Client: Which surface of the target does my nanobody cover?

Consultant: A patch of helices and adjoining loops on aMBF1, a ribosome-binding protein from Actinomadura, where leucines lie among charged side chains. All structures and binding outcomes here are computed predictions, not measurements.

Client: The target is: MRKDAVPNTFLVSGIWPDGELSIDAPLAAHYGRHVAQTLKRLKNERGLGQRGLAELSGVHHNTVGRVLRGEVYPDLATLARLEQALDVSLYPTGLHRRIHRPRTSGSG

My starting nanobody is: QVQLVESGGGSVQAGGSLRLSCAASGNISVIKTYGWFRQAPGKEREGVAALLVRDGSTYYADSVKGRFTVSLDNAKNTVYLQMNSLKPEDTALYYCAAGFGRTASRAFIPRAYAYWGQGTQVTVSA

The predicted pose of the binder on its target:
């Protein structure tokens, strides 16, 4: 069994989760960052703390914190609970196409 | 940030009516469900009525069906609870709640609601 390093280990500039990831970052790290970015935005927009997200979702507050900080890859169960609680998609649909394309690509 | 402000509570004799209001303000576009809950002294908080914003569907606890009606005025962002044929056992502190859920299955679960009002007292005399 092989595990990637956790998402935040690939941050090379800026502040997690909004900084830039290493060119060597695996796709999974980009997914982990996208989830963290989306949760950070929703948390701020809706006035929720880590404990508020935990209560709404049934995910332990330590796990919510680790997901937000990029210290873990959320499993499917965690992702599903958060999506139901917030009524949003957290999965980065189509991101696999954008990470594997040249920077100047205009495809959308 | 959503704020909920209840009003309309008070004292009434059994058989009477009251209408509770809950004015919602702030980032209300995120709200998908409104709920009314109540808590009598010494009892756990219980769901009374709920409304799904998408289609206006309403749900009621068995103890209030046929007597209470929940409604939403989208123009005023205000949720109402019309309470008719009130009984002494309806005496409680009534709370308005708002959340992100889209289904009835969690409509009466207090922890599924992110935003809560301060509550308004309803007292029904024999």

Numbering runs sequentially along each chain, not by an antibody scheme. Would swapping binder Lys32 to Tyr, Arg111 to Lys and Tyr115 to Leu strengthen the grip?

Consultant: No, the predicted grip is far weaker. Lys32 in CDR1 and Arg111 in CDR3 only graze the target, while CDR3's Tyr115 hydrogen-bonds to the backbone of target Arg46. Leucine's side chain cannot, which may matter, but no reliable complex emerges.

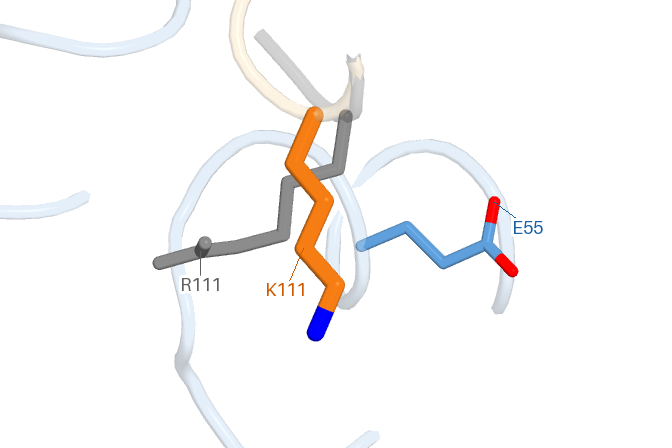
Arg111 to Lys overlaid on the earlier pose near target Glu55, with the old side chain gray, the new orange and the target blue. The close-ups each come from a single predicted structure, whose polar contacts are dashed; the text goes by what most predictions agree on, which may be fewer bonds.

Client: Will the target be bound less tightly after Val30 to Asn, Arg111 to Tyr and Tyr115 to His?

Consultant: Yes, far less tightly, by prediction. CDR1's Val30 only brushes target Arg46, so losing Tyr115's hydrogen bond is again a suspect, though the new contacts are uncertain.

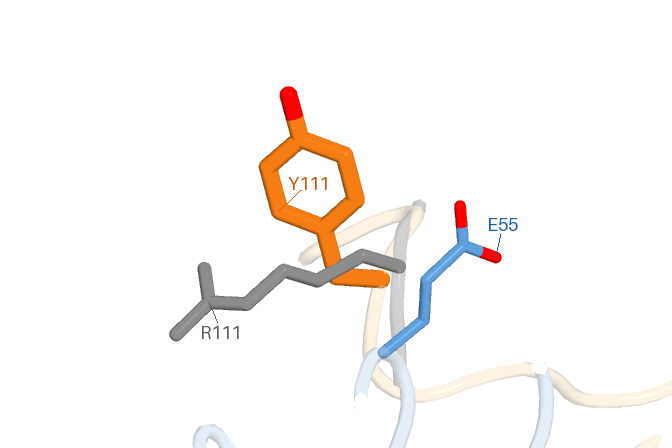
Arg111 to Tyr, overlaid near target Glu55.

Client: Which way does affinity move with Asn27 to Asp, Phe100 to Ile and Arg111 to Leu?

Consultant: Steeply downward, as modeled, with no dependable pose. CDR1's Asn27 hardly reaches target Glu45, but CDR3's Phe100 nestles against target Arg46, Leu48 and Leu86. Isoleucine may fill that space poorly.

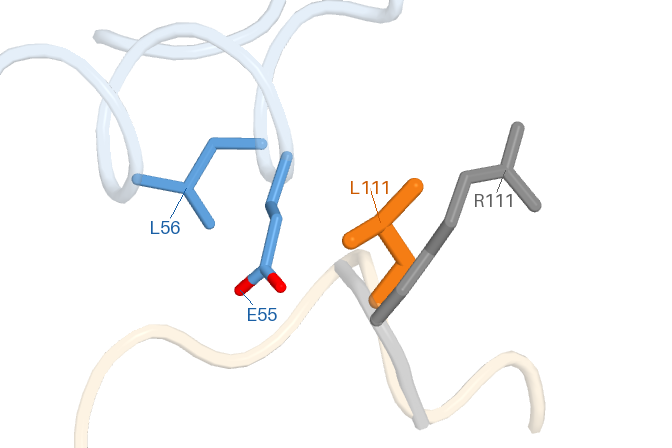
Arg111 to Leu, overlaid near target Glu55 and Leu56.

Client: Does binding survive Asn27 to Thr, Phe100 to Leu and Arg111 to Ser intact?

Consultant: No, it is predicted to weaken greatly, and the binder's placement becomes unclear. Leucine keeps position 100 hydrophobic but lacks the broad ring, so shape may count, though the other swaps could contribute.

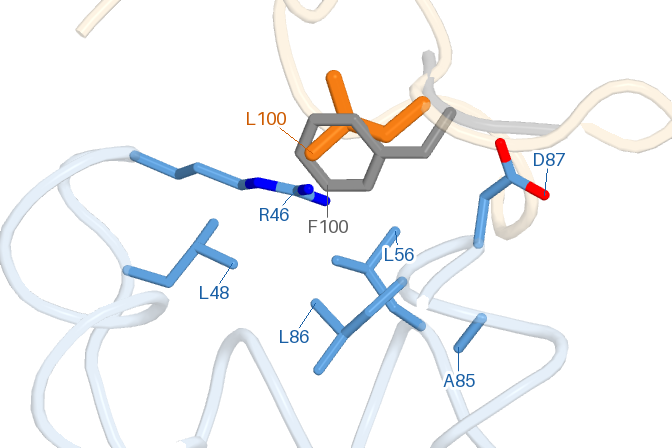
Phe100 to Leu, overlaid near target Arg46, Leu48 and Leu86.

Client: Verdict on Val30 to His and Ala114 to Val?

Consultant: Strongly detrimental to predicted binding. CDR3's Ala114 rests against target Leu56. Branched valine may crowd that spot, but there is no trustworthy pose to check.

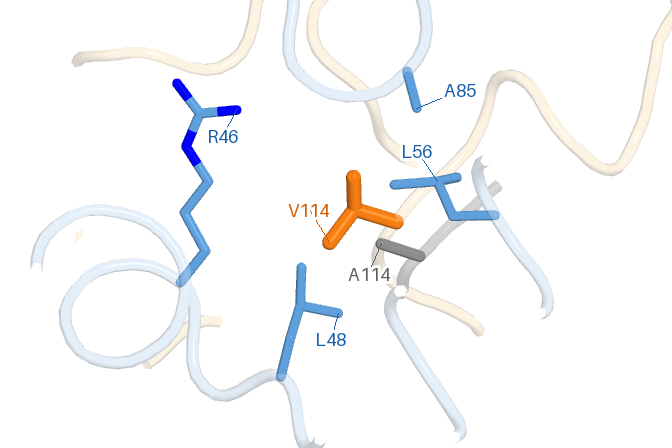
Ala114 to Val, with target Leu48 and Leu56.

Client: Would ordering Val30 to Tyr with Arg111 to His give me a better binder?

Consultant: Yes, a better one is predicted. Tyr30 lies against target Arg46, which valine only brushed, plausibly because a flat ring suits arginine's long side chain. His111 remains marginal beside target Glu55 and Leu56. Elsewhere, binder Lys32 gains a salt bridge to target Asp87, and framework Gln1 loses its packing against target Gly47. Neither swap is isolated, and both carry forward in the current lead.

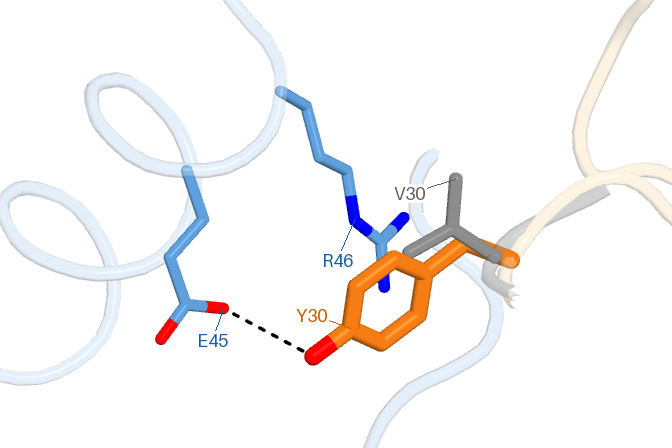
Val30 to Tyr, with target Glu45 and Arg46.

Client: Would Tyr113 to His and Ala114 to Ser strengthen that lead's grip?

Consultant: No, the computed grip weakens sharply, leaving no clear pose. In CDR3, Tyr113 skims target Leu56 and Ala114 presses against it. A polar serine may suit that greasy neighbor poorly.

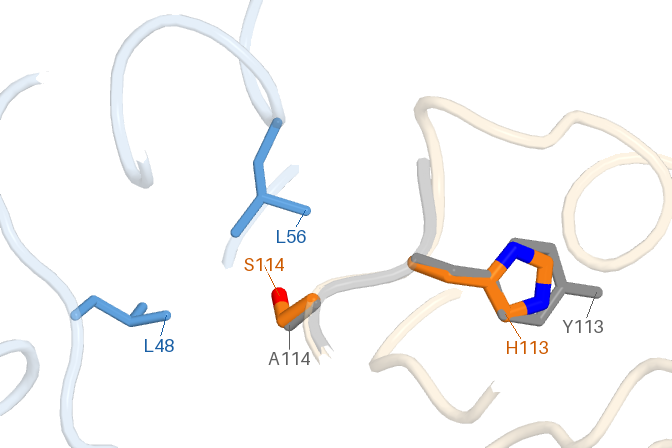
Ala114 to Ser and Tyr113 to His, overlaid near target Leu48 and Leu56.

Client: Will the target be held less tightly after Arg102 to Gln and Tyr115 to Phe?

Consultant: Yes, a far looser hold is expected. CDR3's Arg102 forms a salt bridge with target Asp87, which neutral glutamine cannot, and phenylalanine lacks the hydroxyl for bonding to target Arg46's backbone. With the pose unresolved, either loss could be responsible.

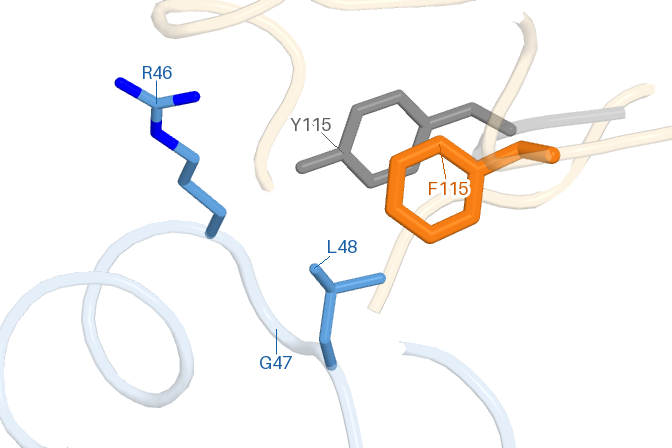
Tyr115 to Phe, with target Arg46, Gly47 and Leu48.

Client: Where does affinity go with Lys32 to Arg, Gly101 to Arg and Ala112 to Leu?

Consultant: Far upward, in the prediction. CDR3's Gly101 has no consistent contact, whereas Arg101 hydrogen-bonds to target Leu56's backbone and to target Gln84, also lying against the latter. Arg32 keeps the salt bridge to target Asp87 and adds packing, while CDR3's Leu112 stays peripheral. Binder Gln1 regains target Gly47, and Phe100 picks up target Ala85. Arginine's reach and multiple donors probably help, but credit belongs to the set, and all three join the current lead.

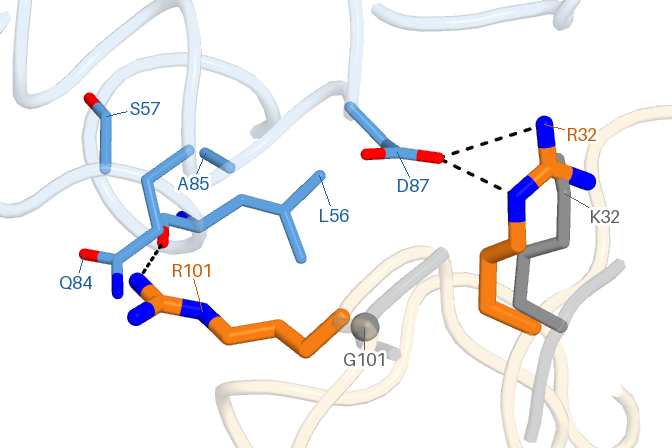
Gly101 to Arg and Lys32 to Arg, with target Leu56, Gln84 and Asp87.

Client: Does binding come through Arg32 to Gln, Arg102 to Asn and Leu112 to Phe intact?

Consultant: No, modeled binding falls far below the current lead's, without a credible pose. Both salt-bridge partners of target Asp87 turn neutral, a likelier cause than the change at peripheral Leu112.

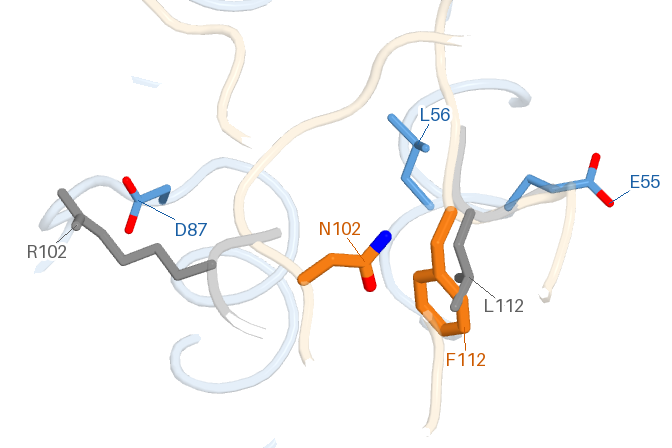
Leu112 to Phe and Arg102 to Asn, overlaid near target Glu55, Leu56 and Asp87.

Client: Your verdict on Phe100 to Leu with Leu112 to Ile?

Consultant: Very detrimental, by prediction. In the current lead, Phe100 touches target Arg46, Leu48, Leu56, Ala85 and Leu86. Leucine probably cannot span that patch, though its own contacts are uncertain.

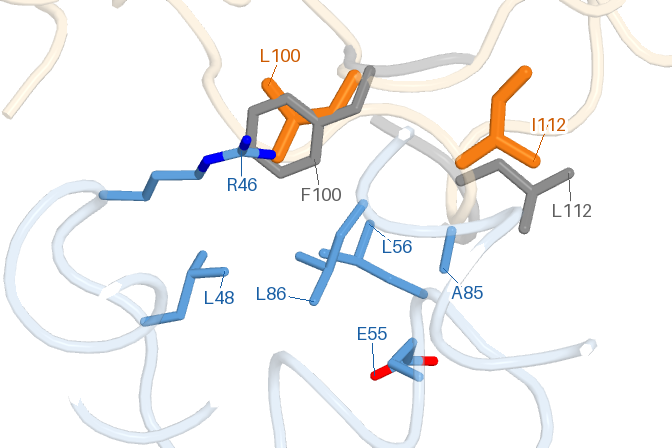
Phe100 to Leu and Leu112 to Ile, overlaid near target Leu48, Leu56 and Leu86.

Client: Would I get a better binder by ordering Tyr30 to His, Leu112 to Ile and Tyr113 to Lys?

Consultant: No, a far worse one is expected, with no settled placement. Histidine offers target Arg46 a smaller ring. Tyr113 scarcely meets the target but might support CDR3's shape, which the contacts cannot establish.

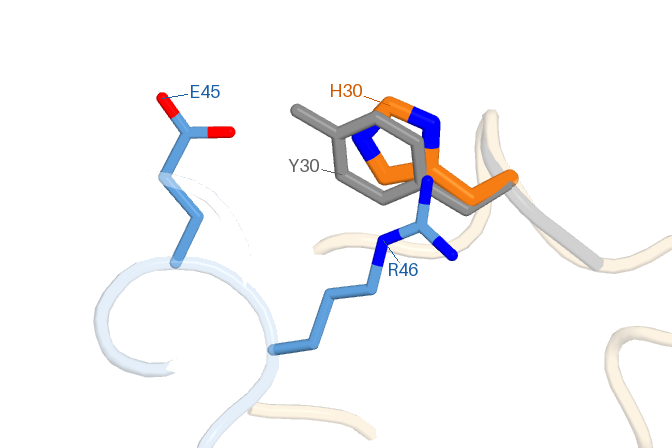
Tyr30 to His, overlaid near target Glu45 and Arg46.

Client: Would Tyr30 to Ile, Leu112 to Phe and Ala114 to Gly tighten the grip?

Consultant: No, the predicted grip is much weaker and the pose doubtful. The swaps remove the ring against target Arg46 and the methyl against target Leu56, and glycine may also loosen the loop.

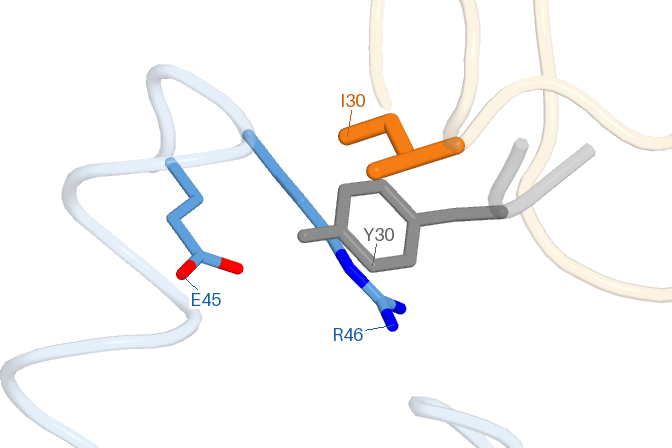
Tyr30 to Ile, with target Glu45 and Arg46.

Client: Will binding be looser after Tyr30 to Trp, Phe100 to Tyr and Arg101 to Glu?

Consultant: Yes, far looser as computed, with no convincing pose. Glutamate cannot donate Arg101's hydrogen bonds, tyrosine brings a hydroxyl to the target's leucine patch, and tryptophan adds bulk. Any could hurt.

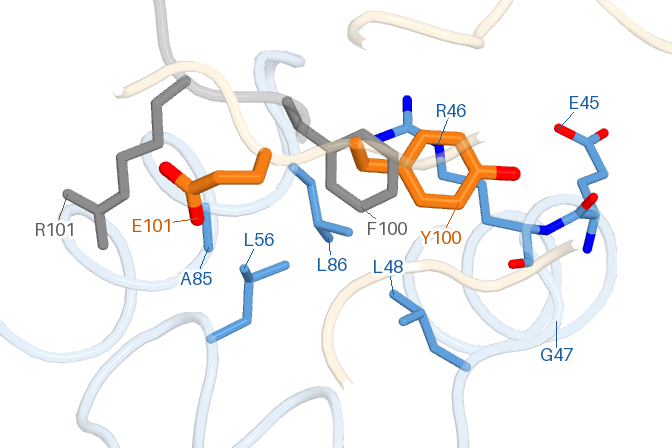
Phe100 to Tyr and Arg101 to Glu, with target Arg46, Leu48, Leu56 and Leu86.

Client: Which direction does affinity take with Tyr30 to Val and Arg101 to Gln?

Consultant: Sharply downward, in the model. Val30 still meets target Arg46, but Gln101 makes no lasting contact, so the bonds to target Leu56 and Gln84 disappear. Binder Gln1 also slips off target Gly47. That suggests Arg101 matters, without isolating it.

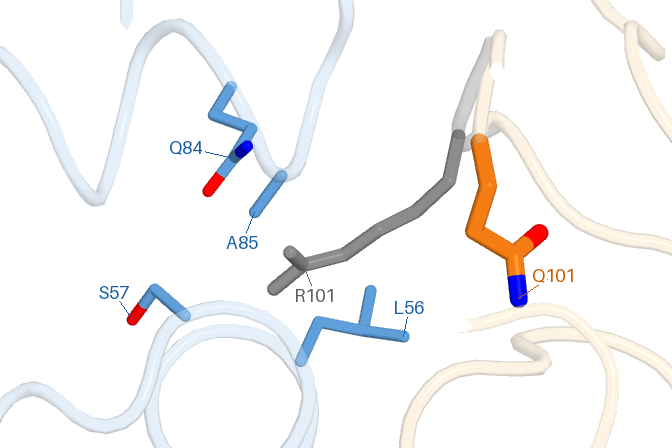
Arg101 to Gln, with target Leu56 and Gln84.

Client: Does binding withstand Arg102 to Glu and Leu112 to Ser?

Consultant: No, it is predicted to weaken severely, and no reliable arrangement appears. Glutamate puts a negative charge where arginine pairs with target Asp87, so repulsion is plausible.

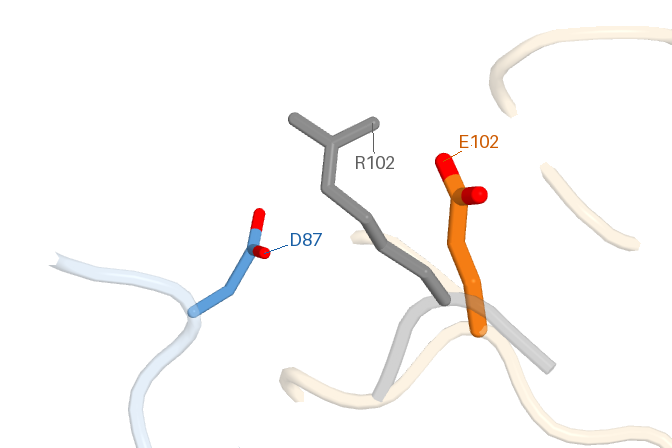
Arg102 to Glu, overlaid near target Asp87.

Client: Verdict on Tyr30 to His, Phe100 to Pro and Arg101 to Tyr?

Consultant: Heavily detrimental to modeled binding, with the pose undetermined. Proline removes the aromatic ring and constrains the backbone, while tyrosine is unlikely to reproduce Arg101's hydrogen bonds.

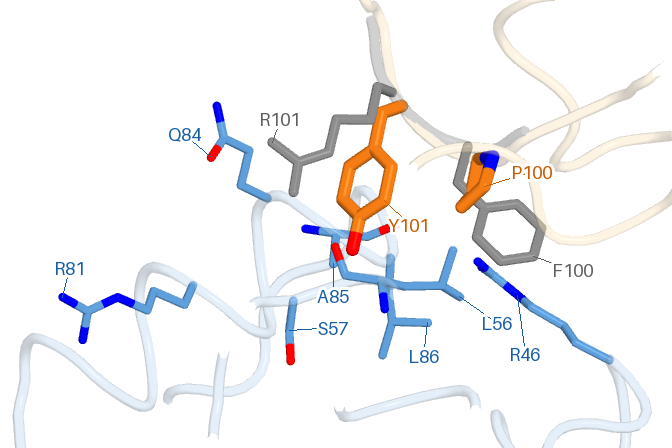
Arg101 to Tyr and Phe100 to Pro, overlaid near target Leu56, Gln84 and Leu86.

Client: Which design comes out best overall?

Consultant: The one carrying Val30 to Tyr, Lys32 to Arg, Gly101 to Arg, Arg111 to His and Ala112 to Leu. It is predicted to bind far better than the start, with moderate confidence in its interface.

Its sequence is: QVQLVESGGGSVQAGGSLRLSCAASGNISYIRTYGWFRQAPGKEREGVAALLVRDGSTYYADSVKGRFTVSLDNAKNTVYLQMNSLKPEDTALYYCAAGFRRTASRAFIPHLYAYWGQGTQVTVSA

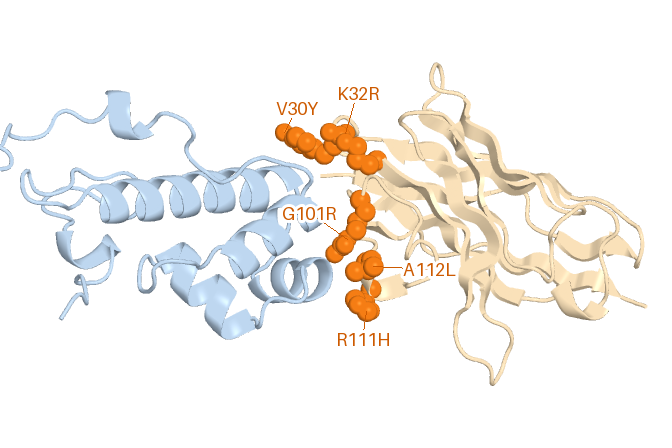
The whole final complex, target pale blue and binder pale orange, with side chains that differ from the start as orange spheres.

Client: So what does this target want from a binder?

Consultant: The predictions favor phenylalanine at binder position 100 against the target's leucine patch, arginines at 32 and 102 for target Asp87, and arginine at 101 donating hydrogen bonds to target Leu56 and Gln84. They favor tyrosines around target Arg46, with 30 supplying packing and 115 a hydrogen bond, and a small alanine at 114 beside target Leu56. Binder Gln1 adds a backbone bond to target Glu45, while binder positions 111 and 112 make little contact.

They disfavor designs that replace those rings, neutralize or reverse those charges, or alter Ala114. Since every design combines swaps, each single-position preference remains an inference.